Biochemist: The target is a DUF1643 domain-containing protein from Bacillota: MFYTDKKNIESIVVMSTNNEYRYRLTRTWDSEKKFVGVLMLNPSKANSLKTDDTIMNLTNYLIDNNYGGVDIVNMYAYMATKPSDLQYRDLAYEVYNDSYITDVAAERDMLVIAWGSDIKKYVKRKREVETLLLPYAHKLQCLEDLQGKSPRHPLLLSKDWGLVPYKFRYIK

The starting binder is a nanobody, numbered sequentially along its chain: QVQLVESGGGLVQPGGRLRLSCAASGFKFPISLMQWYRQSPGTERELVAAINGILDKTDYGDSVKGRFTISRDNAKTTVYLEMNSLKPEDTATYYCSAFARFRDYWGRGTQVTVSS

This is the structural model for those sequences.
Amino acid sequence: MFYTDKKNIESIVVMSTNNEYRYRLTRTWDSEKKFVGVLMLNPSKANSLKTDDTIMNLTNYLIDNNYGGVDIVNMYAYMATKPSDLQYRDLAYEVYNDSYITDVAAERDMLVIAWGSDIKKYVKRKREVETLLLPYAHKLQCLEDLQGKSPRHPLLLSKDWGLVPYKFRYIK
Amino acid sequence: QVQLVESGGGLVQPGGRLRLSCAASGFKFPISLMQWYRQSPGTERELVAAINGILDKTDYGDSVKGRFTISRDNAKTTVYLEMNSLKPEDTATYYCSAFARFRDYWGRGTQVTVSS
């Protein structure tokens, strides 16, 4: 006895015209289920079609936890190859990124803070983003690993990691 | 309907001052970013100034830093550009832009001409 199961995935990306800035990546696999906003450091190499390990791990985790889509934004829109390249970002393109962060936070019931657990990196920018998210504090979650570290980035995401409330750490 | 209406443009001598205004109306949701752009014939639009409504963060293009100031009214429906120490190279059409709910909106522009 066999059956066929067909699923569709809709993937939408918002890019700058020079293709160097990704403001938002939305993937939908079940429109009847809730979507999750996710805030990371800067865009990965994934595009509207091609995936990478970060997006794959996040998508599978959300599927297993009964969510129907993901809305990805970042602390930076610039698609830097390495962290030091962020210094070369152009204001004319980057200025829109804060608005995508707040618009996704407003639209979704939950926003997962996933910029990584290193408390000493990007402190000024993390403070700015936490300030942007003040109206949405009740929606904030993060990934916590088995050692209790949070907020974890999804690159090494395990099915055994949990979603826990995110409390602001860079503003008072 | 959503509208952005610029005003305050005109002819001014080098070293002069102008104040541009942009009134936003018809938005049924908060405006998260308001900006001024300018464009001279034969060039691409250039970011002049931006103001984020939540961070009180202002940003300026390199060519206008220290001379131009962007601000908003208390109701956050009007944005201003105070232009001081104007130079002939500031001659352009100045456009107001708003970004809200994943979309940008543009005014029709106001002309600024800096000439003797």
């Amino acid at each position: 006895m066999f059956y066929t199961d067909k699923k569709n995935i809709e993937s939408i990306v918002v890019m700058s015209t020079n293709n160097e800035y990704r403001y938002r990546l939305t993937r939908t696999w079940d429109s009847e289920k809730k979507f999750v906003g996710v805030l990371m450091l800067n865009p990965s190499k994934a595009n509207s079609l091609k995936t990478d390990d970060t997006i794959m791990n996040l998508t599978n985790y959300l599927i297993d936890n009964n969510y129907g889509g993901v809305d990805i934004v970042n602390m930076y829109a610039y698609m830097a190859t390495k962290p030091s390249d962020l210094q070369y970002r152009d204001l004319a393109y980057e200025v829109y990124n804060d608005s995508y962060i707040t618009d996704v936070a407003a639209e979704r019931d939950m926003l997962v803070i996933a910029w990584g657990s290193d408390i000493k990196k990007y402190v000024k920018r993390k403070r700015e983003v936490e300030t942007l998210l003040l109206p949405y504090a009740h929606k904030l979650q993060c990934l916590e690993d088995l050692q209790g570290k949070s907020p974890r980035h999804p690159l090494l995401l395990s099915k055994d990691w949990g979603l826990v409330p995110y409390k602001f750490r860079y503003i008072k | 309907q959503v509208q952005l209406v610029e005003s305050g443009g005109g002819l001014v001598q080098p070293g002069g001052r102008l104040r541009l205004s942009c009134a936003a109306s018809g938005f049924k949701f908060p405006i998260s970013l308001m900006q001024w752009y300018r464009q001279s014939p034969g060039t691409e639009r250039e970011l002049v100034a931006a103001i984020n409504g939540i961070l009180d963060k202002t940003d300026y293009g390199d060519s206008v830093k220290g001379r131009f100031t962007i601000s908003r009214d208390n109701a956050k429906t009007t944005v201003y550009l105070e232009m001081n120490s104007l130079k002939p190279e500031d001659t352009a059409t100045y456009y107001c832009s708003a970004f809200a709910r994943f979309r940008d909106y543009w005014g029709r522009g106001t002309q600024v001409t800096v000439s003797s």

Structural biologist: The structures are computed, so every effect on binding is a prediction rather than a measurement.

Biochemist: The first step changes the binder by N52V. Is predicted binding stronger or weaker?

Structural biologist: Much weaker, so the starting design remains our baseline. Binder Asn52 only grazes target Asp98 and Leu132, yet with valine the nanobody has no reliable placement. A branched, nonpolar side chain may sit poorly beside the aspartate, though such light contacts hardly explain so large a loss.

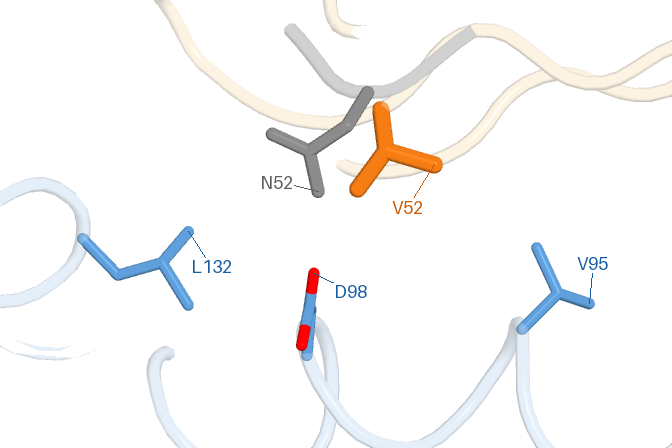
N52V is laid onto the earlier pose, with the old side chain gray, the new one orange, and target Val95, Asp98 and Leu132 blue. These views use one predicted model apiece and draw its polar contacts as dashes; only those that persist from model to model count as bonds in the text.

Biochemist: How does S32Y with N52S and L55I compare with the baseline?

Structural biologist: Its predicted affinity falls far short. In the baseline, binder Ser32 hydrogen-bonds to target Ser99, and binder Leu55 rests against target Glu128, Thr131 and Leu132. The variant's binding mode is uncertain. Tyrosine could crowd the serine's site, or losing Asn52 could matter, but neither effect is isolated.

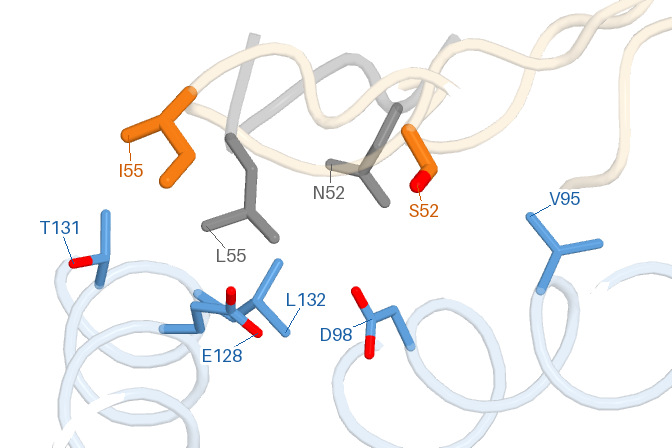
L55I and N52S are shown with target Val95, Asp98, Glu128, Thr131 and Leu132.

Biochemist: Does D59N make the binder stick better?

Structural biologist: No, modelled binding gets worse. Binder Asp59 lies against target Leu91, and the asparagine version finds no convincing fit. The change keeps the shape and removes a charge, so the charge may matter, but contact with a leucine doesn't explain why.

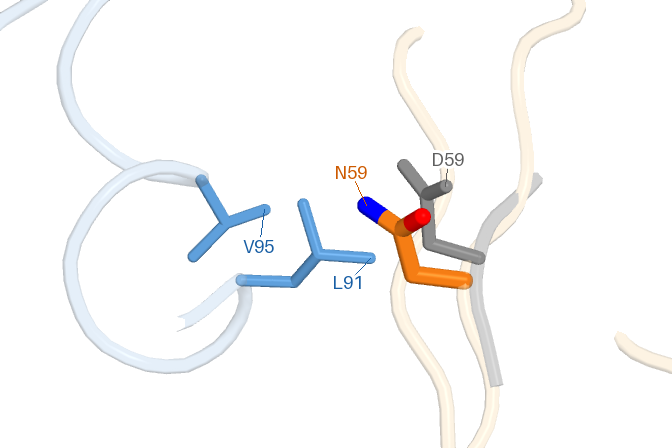
D59N is shown with target Leu91 and Val95.

Biochemist: Is it correct that R101Y outperforms the baseline?

Structural biologist: Yes, by a wide predicted margin, and it becomes the baseline. Both arginine and tyrosine make a backbone hydrogen bond with target Asp103, so the contacts leave the gain unexplained. Possibly an aromatic ring steadies the binder's CDR3 loop better than a long, flexible, charged side chain.

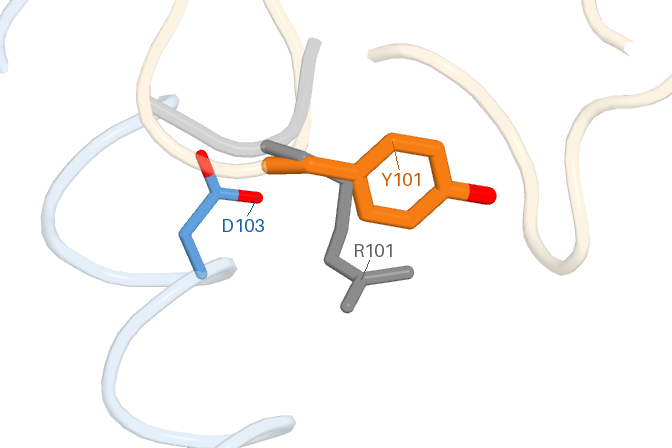
R101Y is shown with target Asp103.

Biochemist: With L33I and F99W together, is binding stronger or weaker?

Structural biologist: Far weaker in the prediction, so neither is kept. Binder Leu33 sits against target Val95 and Tyr96, and binder Phe99 against target Tyr96, Ser99 and Tyr100. No dependable complex emerges after the changes. This largely hydrophobic patch may be sensitive to shape, whether to isoleucine's branching or tryptophan's bulk.

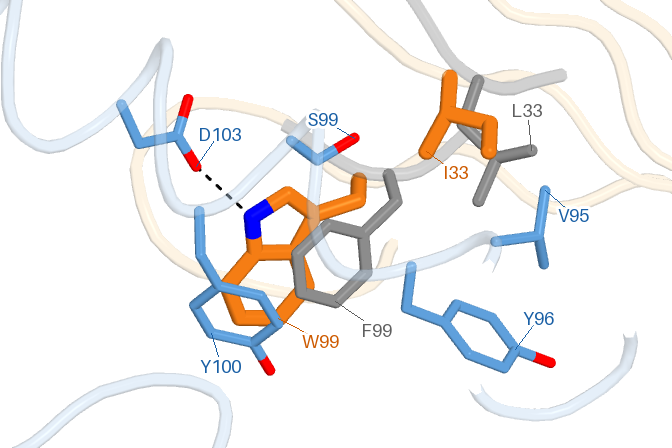
F99W and L33I are shown with target Val95, Tyr96, Ser99 and Tyr100.

Biochemist: How does F99S alone compare in affinity?

Structural biologist: It is predicted to fall short of the baseline. The serine only brushes target Tyr96 and Ser99 and no longer reaches Tyr100, while binder Ser32 loses its hydrogen bond to target Ser99. That suggests the phenylalanine ring both fills space by the target's tyrosines and helps position the neighbouring CDR1 loop.

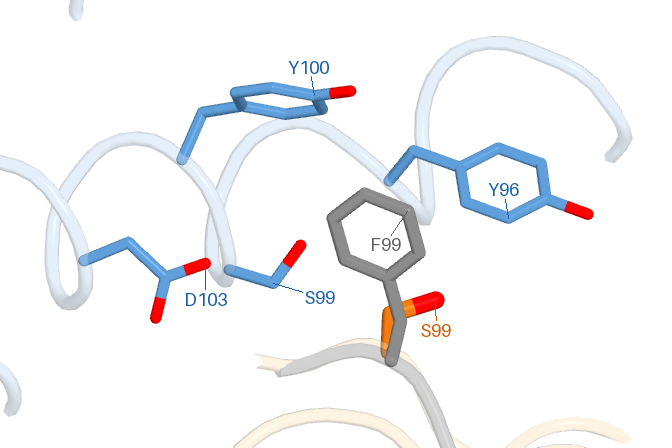
F99S is shown with target Tyr96, Ser99, Tyr100 and Asp103.

Biochemist: Do K57R and F102W tighten the binder's hold?

Structural biologist: No, computed binding worsens, and both are dropped. Binder Arg57 keeps lysine's salt bridge to target Glu128 and adds one to Asp98, but loses the packing against Glu128 and lies near the target's positive Arg125. Binder Trp102 retains phenylalanine's contacts and adds a hydrogen bond to target Glu107. Repulsion or the cost of burying polar groups might outweigh the additions, but the contacts give no clear answer.

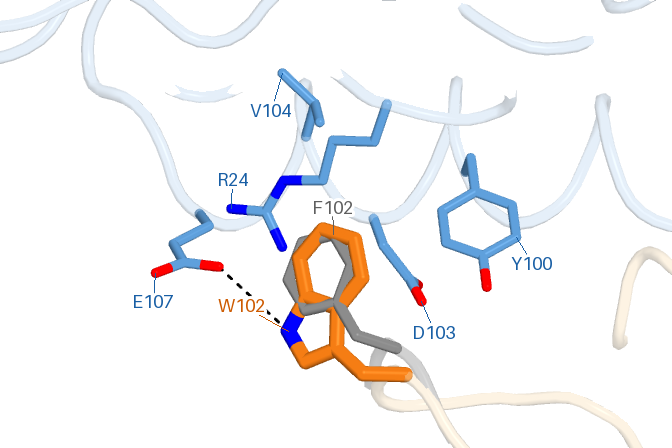
F102W is shown with target Arg24, Tyr100, Asp103, Val104 and Glu107.

Biochemist: Is it fair to say S32T with L55I beats the baseline?

Structural biologist: Yes, it is predicted to bind better, and both changes carry forward. Binder Thr32 trades serine's hydrogen bond to target Ser99 for one to Thr102, and nestles against target Asp98 and Ser99. Binder Ile55 meets target Glu128, Thr131 and Leu132, as leucine does. Threonine plausibly helps by adding a methyl while keeping a hydroxyl, though either change could be responsible.

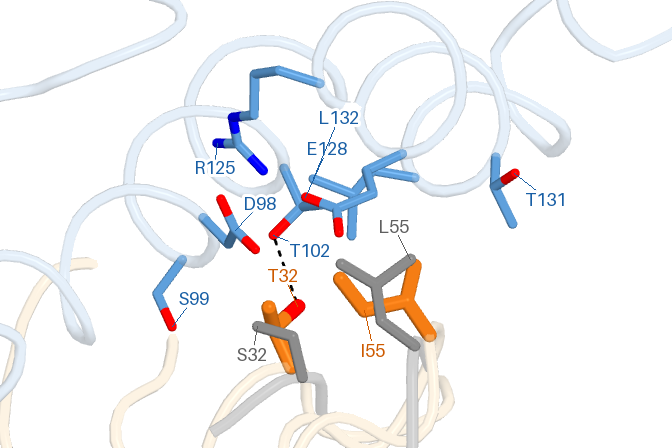
L55I and S32T are shown with target Asp98, Ser99, Thr102, Glu128, Thr131 and Leu132.

Biochemist: Take I54Y, F99I and Y101H together: stronger or weaker?

Structural biologist: Much weaker, as modelled, and the baseline stands. Binder Ile54 ordinarily touches target Thr131 and Leu132, where tyrosine may be too large. F99I removes the ring beside target Tyr96 and Tyr100, and Y101H replaces a favored tyrosine. With no trustworthy arrangement for the variant, these possibilities can't be separated.

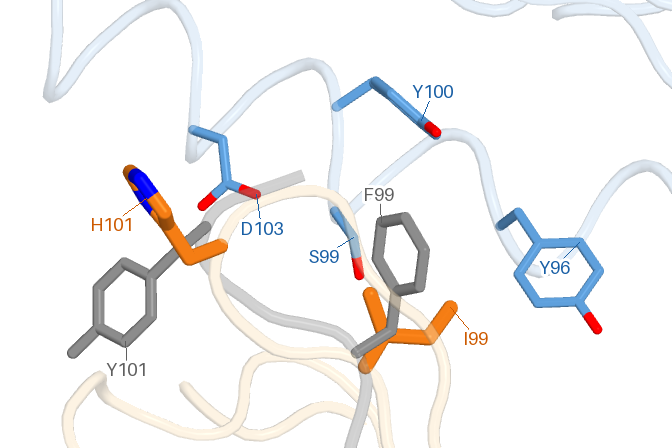
F99I and Y101H are shown with target Tyr96, Ser99, Tyr100 and Asp103.

Biochemist: Where does F29L with F102L stand against the baseline?

Structural biologist: Below it in predicted affinity. Binder position 29 makes no lasting target contact either way. Binder Phe102 spans target Arg24, Tyr100, Asp103, Val104 and Glu107, whereas leucine keeps only Tyr100 and loses the backbone hydrogen bond to Asp103. Other contacts shift too, with binder Asp104 replacing binder Tyr37 as a hydrogen-bond partner of target Tyr96. Losing the broad aromatic face is the likelier cause, although it isn't tested alone.

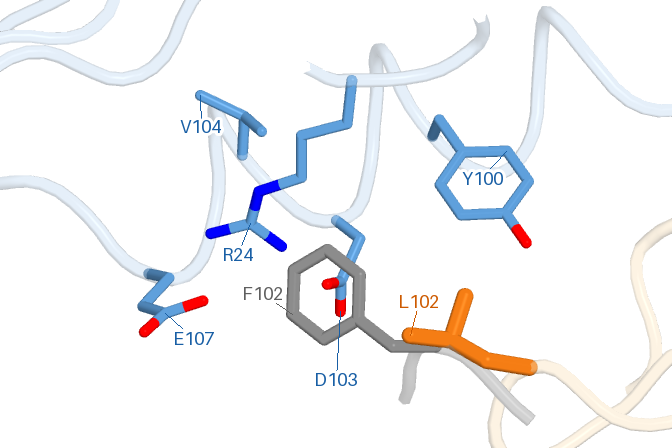
F102L is shown with target Arg24, Tyr100, Asp103, Val104 and Glu107.

Biochemist: Does K28T help the binder stick?

Structural biologist: No, expected binding stays roughly where it is, and the baseline keeps Lys28. Neither side chain steadily engages the target from this CDR1 position, which fits the lack of an effect.

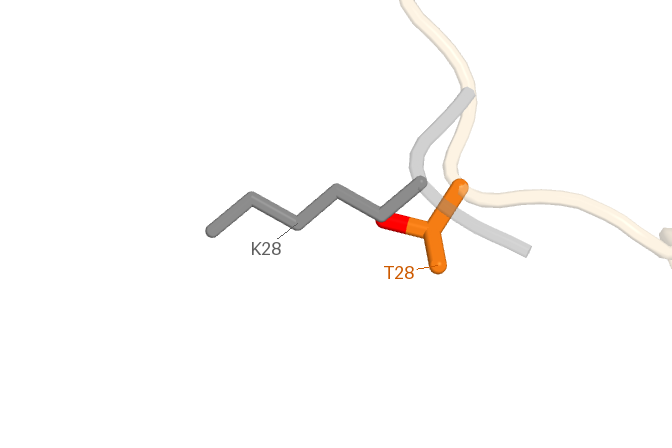
K28T is shown with no target residue close enough to draw.

Biochemist: Would it be accurate to say T32K with F99A outperforms the baseline?

Structural biologist: No, it is predicted to underperform badly, with no settled position on the target. Lysine puts a long, charged chain where binder Thr32 fits against target Asp98, Ser99 and Thr102. Alanine strips the ring from binder Phe99. That echoes F99S, but crowding by lysine may also contribute.

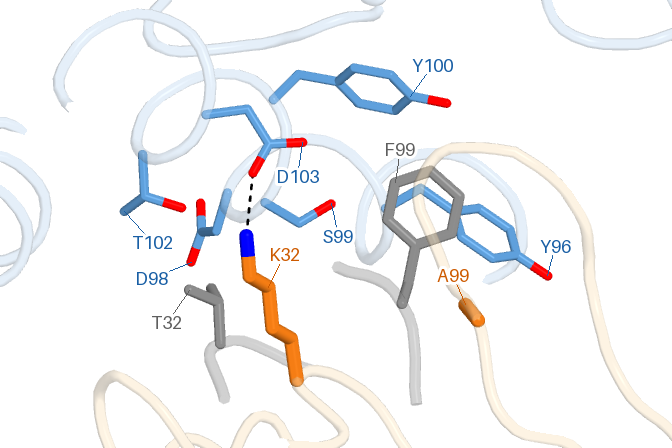
T32K and F99A are shown with target Tyr96, Asp98, Ser99, Tyr100 and Thr102.

Biochemist: This step combines F29Y, R103T and D104E. Stronger or weaker?

Structural biologist: Stronger by prediction, and all three join the baseline. Binder positions 29 and 103 have no steady target contact before or after. Binder Asp104 only skims target Tyr96, while the longer Glu104 presses against it and forms a hydrogen bond. That extra reach is a plausible explanation, though it isn't isolated.

Elsewhere, binder Tyr101 gains a hydrogen bond to target Glu107, and binder Lys57 a salt bridge to target Asp98. Binder Thr32 moves its hydrogen bond from target Thr102 to Ser99, while target Asp98 loses its packing with binder Thr32 and a hydrogen bond with binder Asn52.

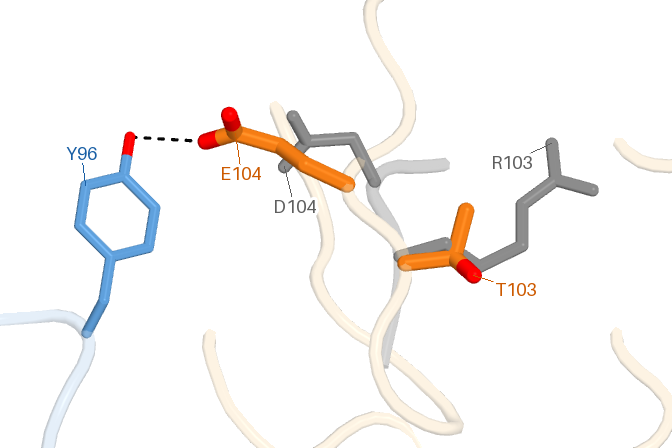
D104E and R103T are shown with target Tyr96.

Biochemist: How does G53L measure up against that baseline?

Structural biologist: It comes out ahead in computed affinity and is kept. Neither glycine nor leucine makes sustained target contact here. Binder Lys57 now leans on target Glu128 and gives up its bridge to Asp98, and binder Thr32 loses its packing against target Ser99. Those shifts don't clearly explain the gain. Replacing a flexible glycine may restrain CDR2 in a useful shape.

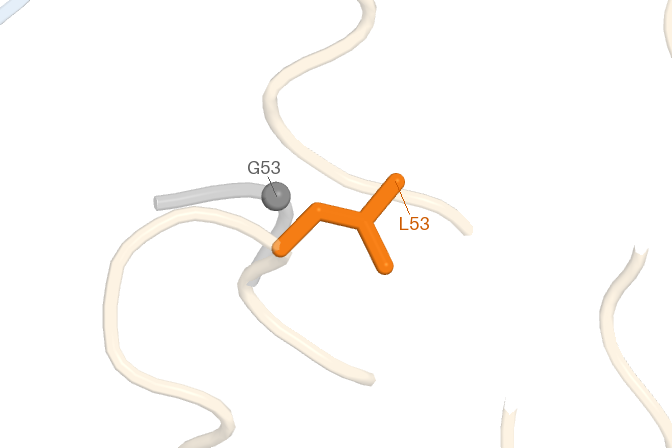
G53L is shown with no target residue near enough to draw.

Biochemist: Does T32I improve the binder's grip?

Structural biologist: No, predicted binding is worse, so binder Thr32 stays. Isoleucine touches target Ser99 but cannot make threonine's hydrogen bond to it. Both side chains branch at the same carbon, so this single change suggests the site prefers a small hydroxyl-bearing residue to a larger hydrocarbon.

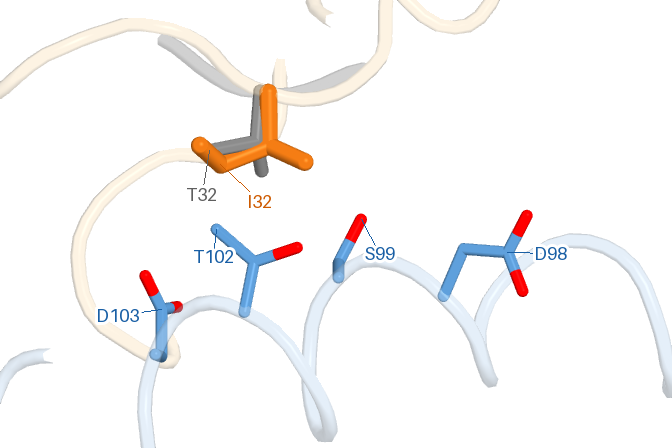
T32I is shown with target Asp98, Ser99, Thr102 and Asp103.

Biochemist: Is it true that T58P with Y101G outperforms the baseline?

Structural biologist: No, the prediction has it underperforming. Binder Gly101 loses tyrosine's packing and hydrogen bond with target Glu107, and the backbone bond to target Asp103 dwindles to a faint contact. Binder position 58 has no steady target partner in either form. The missing tyrosine could account for the decline, but proline might also distort CDR2.

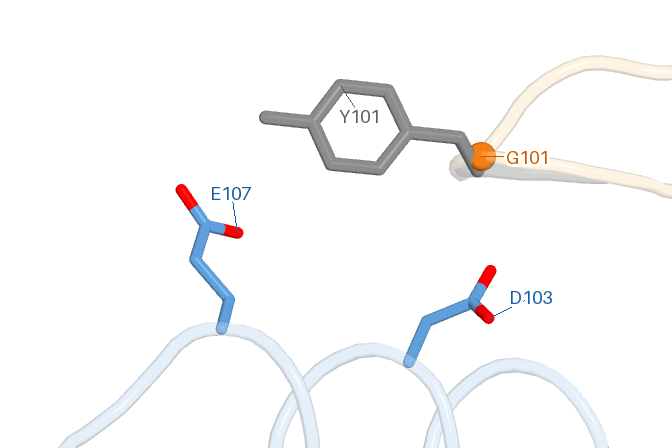
Y101G is shown with target Asp103 and Glu107.

Biochemist: And T32L, L33K and Y101H together: stronger or weaker?

Structural biologist: Far weaker in predicted binding, with no credible docked structure. T32L removes the hydroxyl that bonds to target Ser99, L33K brings a charge to the nonpolar contact with target Val95 and Tyr96, and histidine may not reach target Glu107 as tyrosine does. Any of these could contribute.

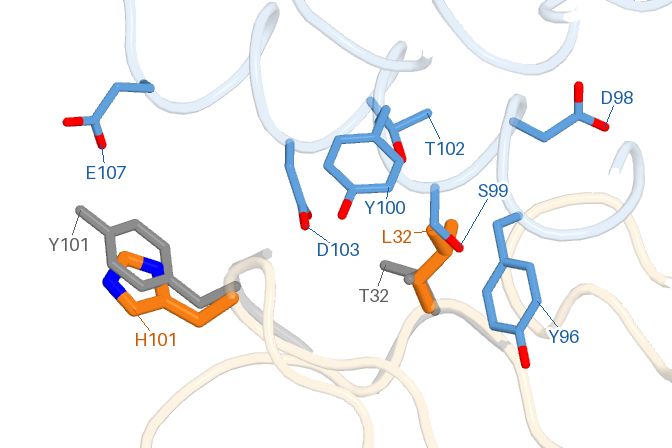
Y101H and T32L are laid onto the earlier pose, with target Asp98, Ser99, Thr102, Asp103 and Glu107.

Biochemist: Which design is best overall?

Structural biologist: The one carrying F29Y, S32T, G53L, L55I, R101Y, R103T and D104E. It is predicted to bind far better than the start, with a confidently modelled interface.

Its sequence is: QVQLVESGGGLVQPGGRLRLSCAASGFKYPITLMQWYRQSPGTERELVAAINLIIDKTDYGDSVKGRFTISRDNAKTTVYLEMNSLKPEDTATYYCSAFAYFTEYWGRGTQVTVSS

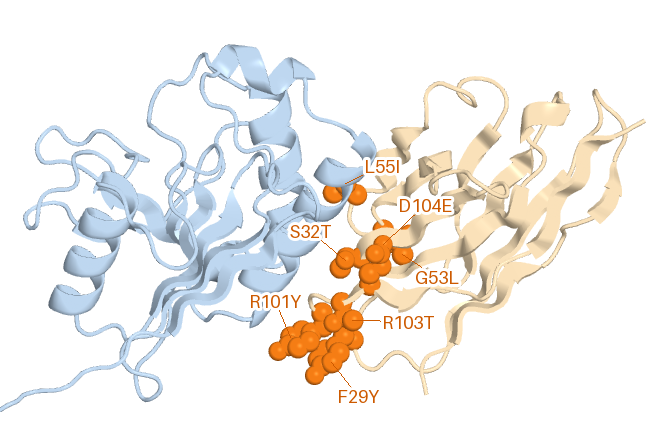
The final complex is shown with the target pale blue, the binder pale orange, and side chains that differ from the start as orange spheres.

Biochemist: So what does this target want from a binder?

Structural biologist: The predictions favor hydrophobic and aromatic side chains along the target's helical surface from Val95 to Glu107, supplied by binder Leu33, Phe99, Tyr101 and Phe102. Around them, they favor hydrogen-bond partners: a small hydroxyl residue at binder position 32 for target Ser99, and binder Gln35, Tyr37 and Glu104 for target Tyr96, though Gln35 and Tyr37 are never varied.

In the favored CDR2, binder Ile54 and Ile55 cover target Leu132, binder Lys57 pairs with target Glu128, and binder Leu53 seems to help indirectly. The predictions argue against shrinking binder Phe99, making position 32 nonpolar, or introducing N52V or D59N. Combined changes also caution, less firmly, against a bulky residue at binder position 32, a charge at 33, or replacing Tyr101 or Phe102, even when the replacement adds a hydrogen bond.